Substitutions in an antibody Fv against RepC

A protein surface that mixes hydrocarbon with charge sets a binder two tasks. Nonpolar side chains must be covered closely enough to exclude water, while polar groups that give up their water need new partners. The site considered here, on the replication initiation protein RepC of Erythrobacter donghaensis, is such a surface and is almost entirely helical. The structures and binding effects that follow are all computed, and none has been measured.

Target sequence, possibly a single domain: MTRKEAHLLFTSGREFIPATDDHQDWIIAACDIGKKLNINPRLMAKGFETLGIEQMLWGLHIVQWRVTEGMIDKNAGAYFNGMLRKAQTNELDLDRTIWGIRTEMGLRN

Starting Fv: VH: QVQLVQSGAEVKKPGASVKLSCKASGYTFTDNDMNWVRQAPGQGLEWIGRIDHDAGDTSYAQKFQGRATLTADESTSTAYMELSSLRSEDTAVYFCARDLFKKGSGFFDYWGQGTLVTVSS VL: DIQMTQSPSSLSASVGDRVTITCRASQSISILLNWYQQKPGKAPKLLIYAVSILKSGVPSRFSGSGSGTDFTLTISSLQPEDFATYYCQQTSLYQVTFGQGTKVEIK

Binder residues carry the prefix HC (heavy chain) or LC (light chain), and unprefixed residues belong to the target. Numbering runs sequentially along each chain and follows no antibody scheme.

In the starting model, CDR-H3 reaches His23, Ile27, Phe48, Glu49 and Ile53. CDR-L1 lies against Gln24, Ile28 and Cys31, CDR-L2 and its neighboring framework cover the stretch from Arg42 to Glu49, and CDR-L3 meets Asp22 and Gln24. Each step is compared with the reference, the best design so far, which is initially the starting Fv.

If the binder is given HC Phe101Arg + LC Leu54Phe, it is predicted to bind far worse. In the reference, HC Phe101 packs against Ile27, Phe48 and Ile53, and LC Leu54 against Arg42. The variant cannot be placed reliably on the target, so its contacts are unknown. Putting a charge into a hydrophobic patch is a plausible cause, although the added bulk at LC 54 may contribute.

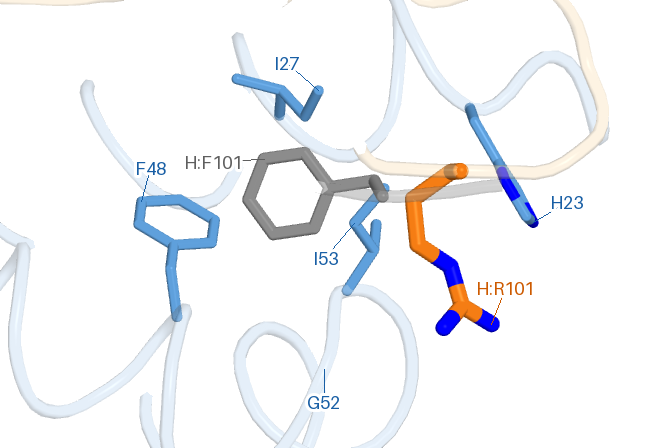
HC Phe101Arg near Ile27, Phe48 and Ile53, with the old side chain gray, the new one orange and target residues blue. These views use one predicted model apiece and draw its polar contacts as dashes; the text goes by what most predictions agree on, which may be fewer bonds.

With LC Leu32Ser + LC Ser56Arg, the predicted grip is much weaker, and again no dependable model of the complex emerges. LC Leu32 normally rests on Gln24, and LC Ser56 hydrogen-bonds to Glu49. Serine offers less packing surface than leucine, and arginine, despite complementing glutamate in charge, may be too long to replace a short hydroxyl contact.

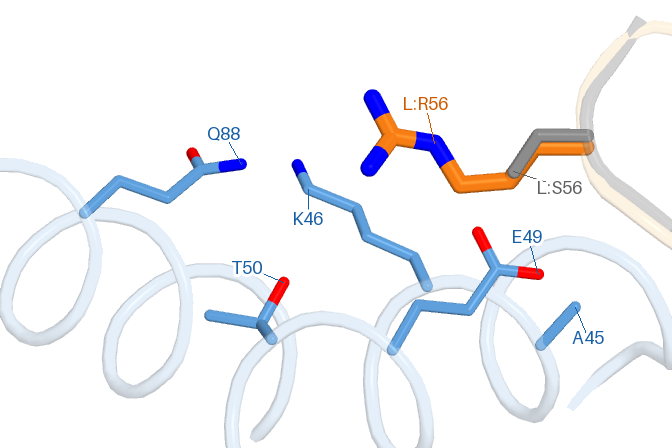
LC Ser56Arg beside Ala45, Lys46 and Glu49.

The binder with HC Ser105Arg + LC Ile53Leu is predicted to be far stronger and becomes the reference. HC Ser105 only brushes the target, whereas HC Arg105 makes a backbone hydrogen bond to Gln24. LC Leu53 keeps the contacts with Met44 and Phe48 and exchanges Ala45 for Pro41, while LC Tyr94 stops packing on Gln24. Leucine branches farther from the backbone than isoleucine and may fit this surface better, but the two substitutions share the credit.

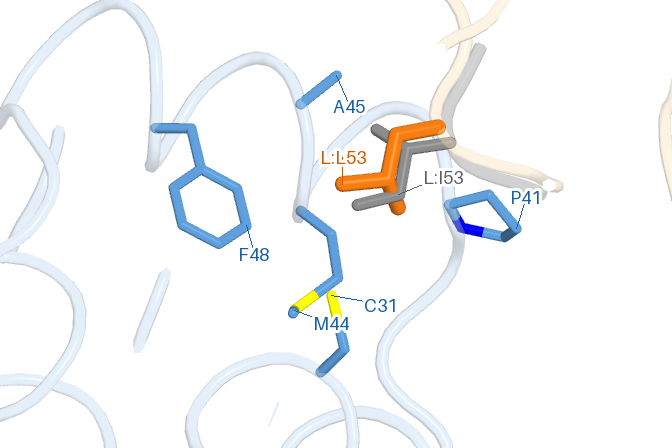
LC Ile53Leu among Pro41, Met44, Ala45 and Phe48.

Versus the new reference, LC Leu53Ala + LC Thr91Asp binds far worse in the prediction. LC Ala53 reaches only Ala45, giving up Pro41, Met44 and Phe48. LC Asp91 retains the backbone bond to Gln24 but adds a charge with no evident partner. LC Ser56 also loses its bond to Glu49, and a new backbone bond from HC Lys103 to His23 does not compensate. The loss of hydrophobic cover probably accounts for part of the decline.

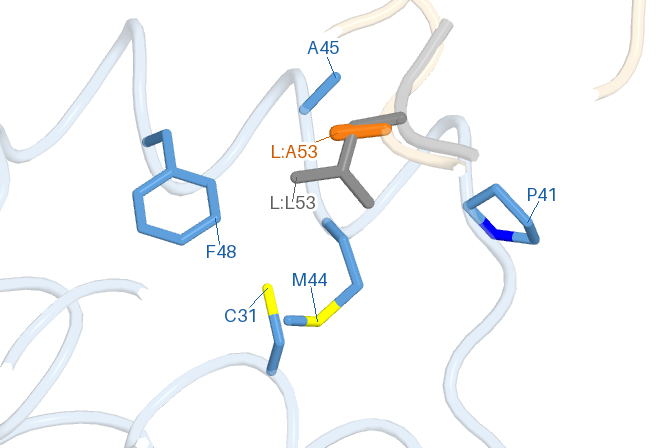
LC Leu53Ala with Pro41, Met44, Ala45 and Phe48.

The HC Phe101Leu + LC Thr91Ala variant is expected to bind less strongly than the reference. HC Leu101 holds Phe48 and Ile53 but no longer packs on Ile27, and LC Tyr49 loses its packing on Phe48. LC Ala91 keeps the bond to Gln24, which uses the binder's backbone. Thinner packing may explain the result in this background, though neither substitution is tested alone.

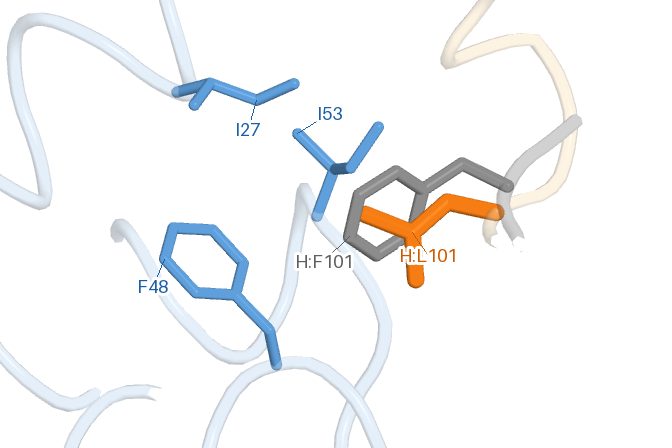
HC Phe101Leu against Ile27, Phe48 and Ile53.

Given HC Phe101Val + HC Gly104Gln, the binder is predicted to bind far worse. HC Val101 touches only Ile53. HC Gln104 packs on Ile27 and Ile53 in place of the glycine's backbone bond to Gln24, and LC Lys55 stops packing on Glu49. Valine appears too short to reach Phe48, and a polar amide may be a poor cover for the isoleucines.

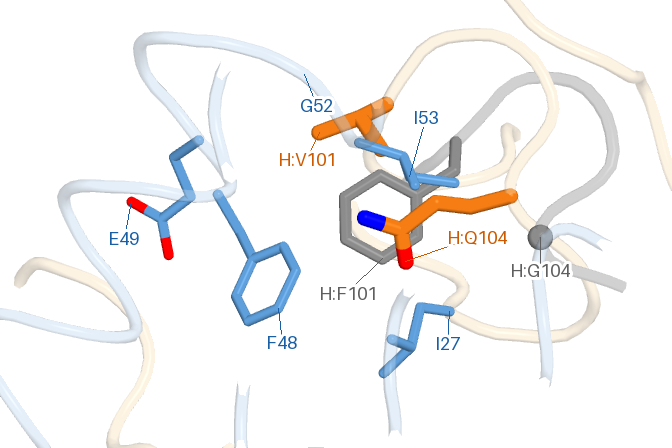
HC Phe101Val + HC Gly104Gln near Ile27, Phe48, Glu49 and Ile53.

With LC Tyr49Val + LC Lys55Asn, the computed grip is much weaker, and no trustworthy binding position is found. In the reference, the framework residue LC Tyr49 packs on Ala45 and Phe48 and hydrogen-bonds to Glu49 and the Ala45 backbone. LC Lys55 lies along Glu49 and forms a salt bridge with it. Removing both the hydroxyl and the positive charge probably leaves this glutamate poorly matched.

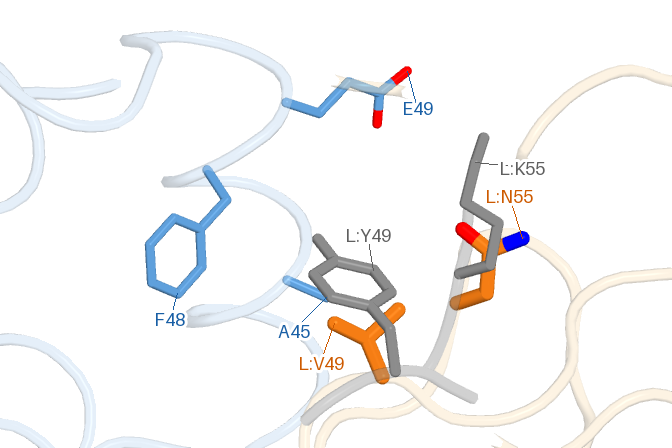
LC Tyr49Val + LC Lys55Asn facing Ala45, Phe48 and Glu49.

The binder with LC Ser30Arg + LC Thr91Ala is a stronger predicted binder and replaces the reference. LC Ser30 merely grazes Ile28, but LC Arg30 packs on it and forms a salt bridge with Asp25. Arginine suits such a boundary, since its hydrocarbon stem can cover a nonpolar residue while its tip pairs with an acid. LC Ala91 preserves the backbone bond to Gln24, so the new contacts point to the arginine, without proving it responsible.

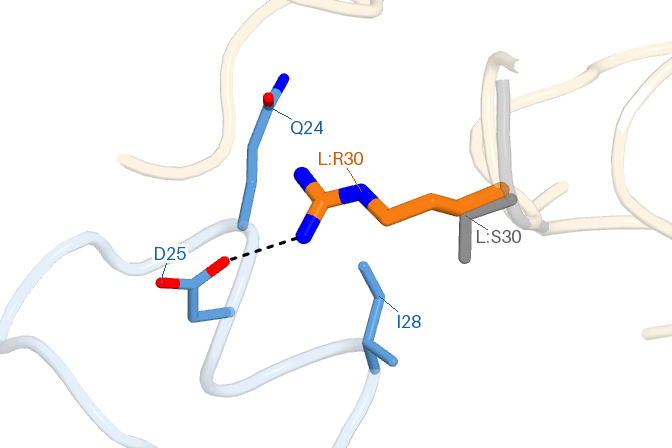
LC Ser30Arg beside Gln24, Asp25 and Ile28.

Against this reference, HC Gly104Tyr + LC Ser52Gly is predicted to bind worse. Where glycine makes only glancing contact, HC Tyr104 packs on His23, Gln24, Ile27 and Ile53 and hydrogen-bonds to Gln24. However, HC Phe101 loses Ile27, and HC Arg105 loses its bond to Gln24. LC 52 hardly touches Pro41 in either form. The ring seems to compete with its neighbors for the same surface.

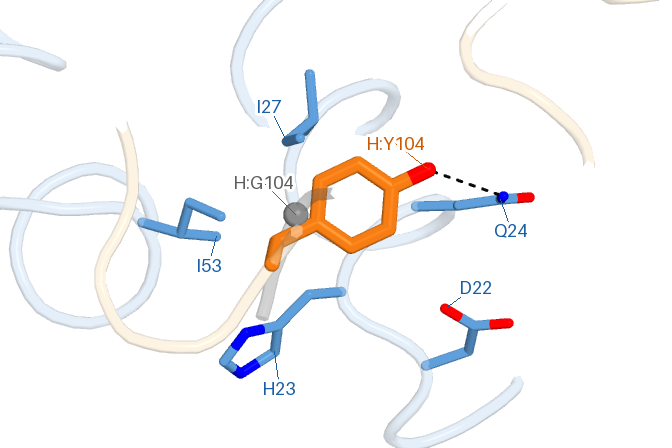
HC Gly104Tyr among His23, Gln24, Ile27 and Ile53.

The HC Gly104Thr + HC Arg105Ser variant is predicted to bind about as strongly as the reference, which stays in place. HC Thr104 gains a backbone bond to Gln24, and HC Ser105 makes the same kind of bond as the arginine. The long side chain at HC 105 thus appears dispensable, at least next to threonine, hinting that LC Leu53 mattered in their earlier joint gain.

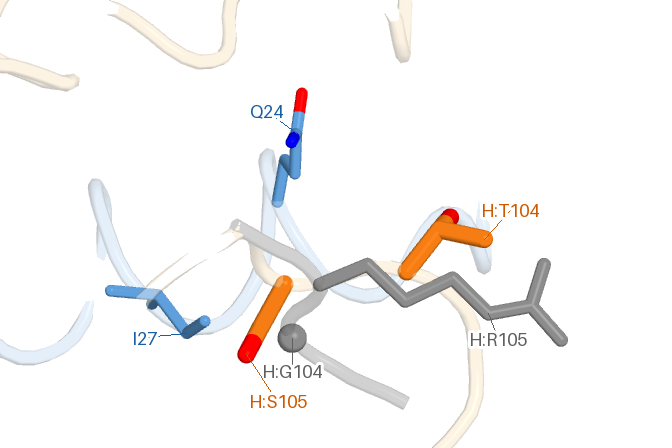
HC Gly104Thr + HC Arg105Ser near Gln24 and Ile27, with the old binder laid onto the new pose.

If it receives LC Ile31Val + LC Ala91Ser, the binder is expected to bind far worse. Valine, one carbon shorter than isoleucine, keeps Ile28 but loses Cys31. LC Ser91 maintains its backbone bond to Gln24, while HC Arg105 loses its own. Reach toward Cys31 may matter, although these modest changes do not fully explain so large a drop.

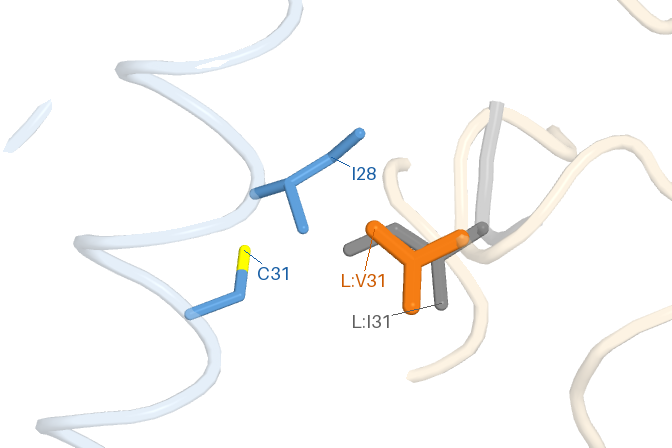
LC Ile31Val next to Ile28 and Cys31.

With HC Phe101Val + LC Leu32Phe, the predicted grip is again much weaker. HC Val101 keeps Ile53 and gives up Ile27 and Phe48. LC Phe32 adds Ile27 to the leucine's contacts with Gln24 and Ile28, and Gln24 gains a hydrogen bond from LC Arg30 while losing that from HC Arg105. Both variants with HC Val101 fare badly, suggesting that covering Ile27 from elsewhere cannot make up for the short side chain.

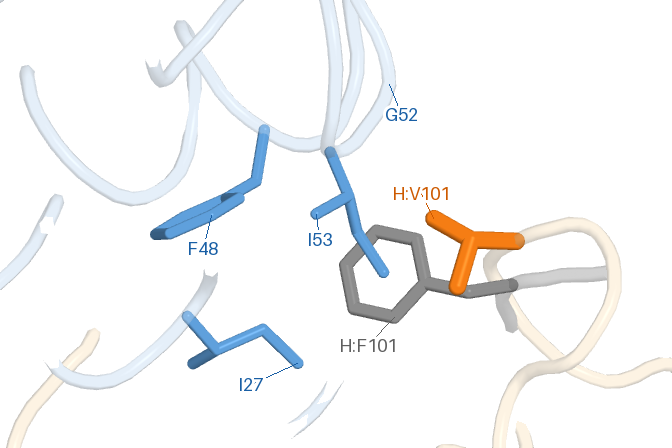
HC Phe101Val with Ile27, Phe48 and Ile53.

The binder with HC Phe101Leu + LC Ile29Val + LC Ser92Tyr is predicted to be stronger, and all three substitutions enter the reference. HC Leu101 again holds Phe48 and Ile53 without Ile27. LC 29 has no steady target contact before or after, and LC 92 only skims Gln24. Nearby, however, LC Leu93 gains a backbone bond to Gln24, and LC Tyr94 bonds to the Gln24 backbone. HC Arg105 loses its bond there, and LC Leu53 leaves Pro41. Since HC Leu101 appeared earlier in a variant predicted to be weaker, the gain may come indirectly from a better seated CDR-L3.

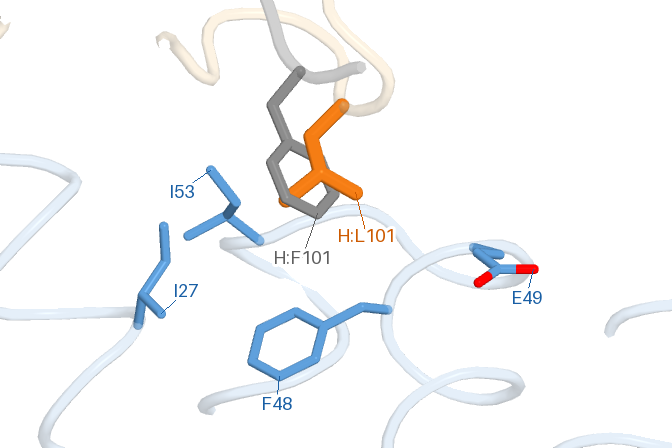
HC Phe101Leu near Ile27, Phe48, Glu49 and Ile53.

Relative to that reference, LC Ile31Val + LC Tyr92Ser is expected to bind worse. LC Val31 once more keeps Ile28 and loses Cys31. LC Ser92 is as marginal a contact as the tyrosine, yet LC Tyr94 loses its bond to the Gln24 backbone. This fits the idea that LC Tyr92 helps position its loop, though the valine could also explain the decline.

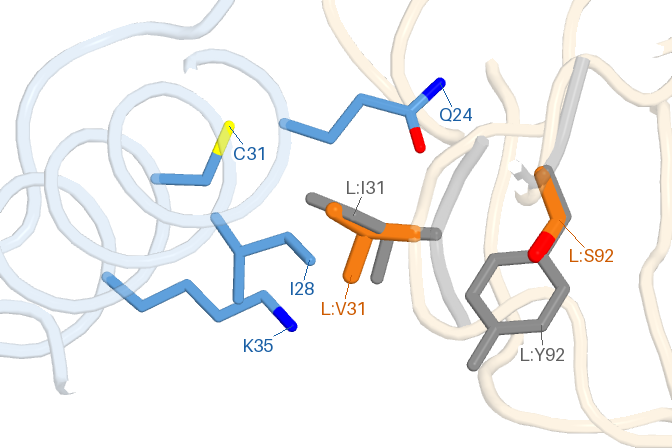
LC Ile31Val + LC Tyr92Ser with Gln24, Ile28 and Cys31.

The LC Ala50Leu + LC Leu93Ala + LC Tyr94Leu variant is computed to bind less strongly than the reference. LC Leu50 packs on Ile27 and Phe48, where alanine only brushed Cys31. LC 93 and LC 94, though, lose all steady contact, including the bonds to Gln24 and the tyrosine's bond to Asp22, and LC Leu32 loses Ile28. HC Arg105 now pairs with Asp22, HC Lys103 bonds to His23, and LC Leu53 regains Pro41. These gains apparently fail to repay the loss of the CDR-L3 contacts.

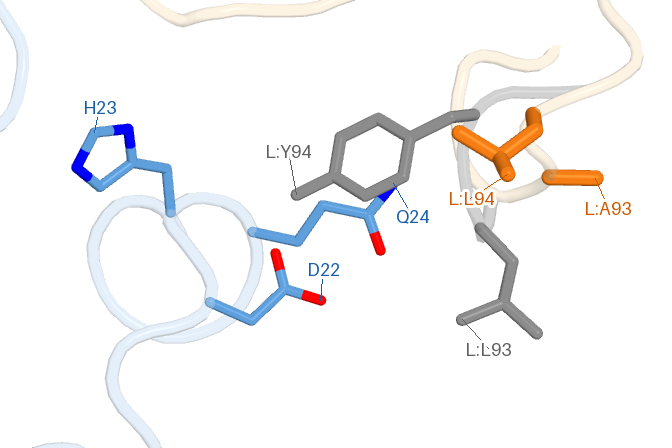
LC Tyr94Leu + LC Leu93Ala beside Asp22, His23 and Gln24.

Given HC Leu100Tyr + LC Ala50Met, the binder is predicted to bind worse. HC Tyr100 keeps the packing on Glu49 and adds a hydrogen bond, but LC Tyr49 loses its own bond to that residue and LC Lys55 its packing. LC Met50 covers Ile27, Cys31 and Phe48, and LC Leu53 regains Pro41, while LC Leu32 loses Ile28, as it did with LC Leu50. Both larger side chains seem to displace established contacts.

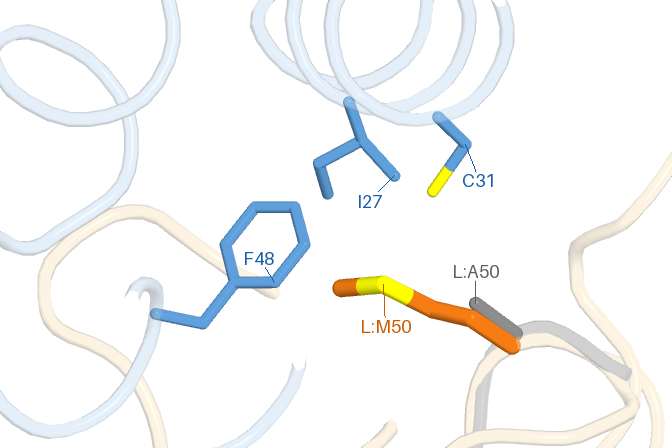
LC Ala50Met against Ile27, Cys31 and Phe48.

With HC Leu101Phe + LC Ile31Thr + LC Tyr92Ser, the predicted grip is weaker. HC Phe101 recovers Ile27, and HC Arg105 its backbone bond to Gln24. The smaller, more polar LC Thr31 loses Cys31 and scarcely meets Ile28. LC Ser92 still only skims Gln24, and LC Leu93 and LC Tyr94 lose the bonds that arrived with LC Tyr92. The restored ring seems insufficient to offset these light chain losses.

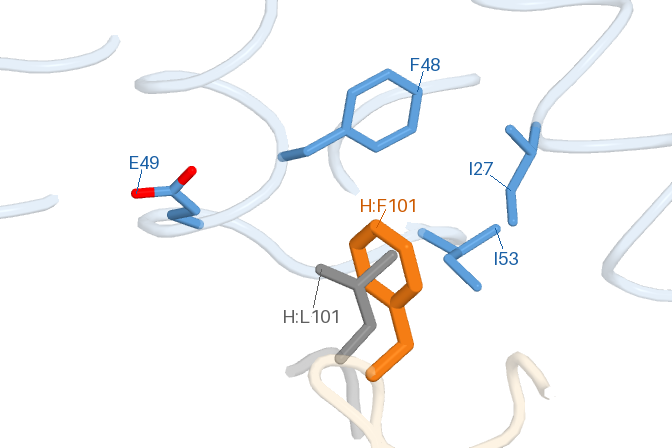
HC Leu101Phe with Ile27, Phe48, Glu49 and Ile53.

The best design overall is therefore the reference from the thirteenth step. It carries HC Phe101Leu + HC Ser105Arg + LC Ile29Val + LC Ser30Arg + LC Ile53Leu + LC Thr91Ala + LC Ser92Tyr, has a confidently modelled interface, and is predicted to bind far better than the starting Fv.

Final Fv: VH: QVQLVQSGAEVKKPGASVKLSCKASGYTFTDNDMNWVRQAPGQGLEWIGRIDHDAGDTSYAQKFQGRATLTADESTSTAYMELSSLRSEDTAVYFCARDLLKKGRGFFDYWGQGTLVTVSS VL: DIQMTQSPSSLSASVGDRVTITCRASQSVRILLNWYQQKPGKAPKLLIYAVSLLKSGVPSRFSGSGSGTDFTLTISSLQPEDFATYYCQQAYLYQVTFGQGTKVEIK

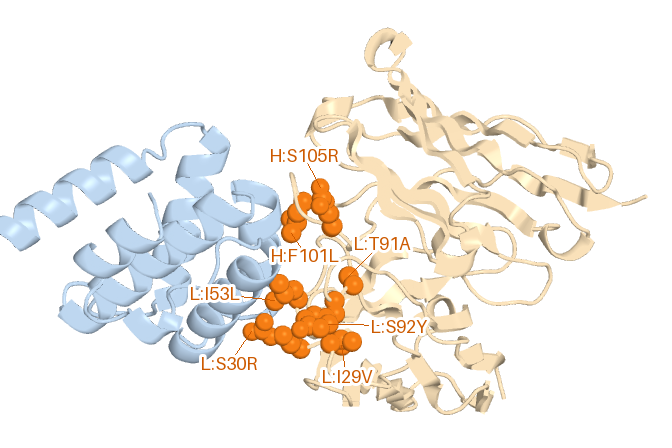
The whole final complex, with the target pale blue, the binder pale orange and the side chains that differ from the start as orange spheres.

Because the substitutions come in groups, the preferences of this site remain inferences. On its nonpolar surface, the predictions favor hydrophobic side chains of sufficient reach: leucine or phenylalanine at HC 101 for Phe48 and Ile53, leucine at LC 53 for Met44 and Phe48, and isoleucine at LC 31 for Ile28 and Cys31, supported by LC Leu32. Around the acidic residues, they favor hydroxyls and well placed positive charges, with LC Arg30 at Asp25, LC Tyr94 at Asp22, and LC Tyr49, LC Lys55 and LC Ser56 at Glu49. Gln24 is held largely by backbone hydrogen bonds from CDR-L3, in a design with alanine at LC 91 and tyrosine at LC 92.

The predictions disfavor valine or arginine at HC 101, smaller side chains at LC 31 or LC 53, and removal of the partners of Glu49 and Asp22. They also disfavor large residues at HC 104 or LC 50, where added contacts come at the expense of existing ones.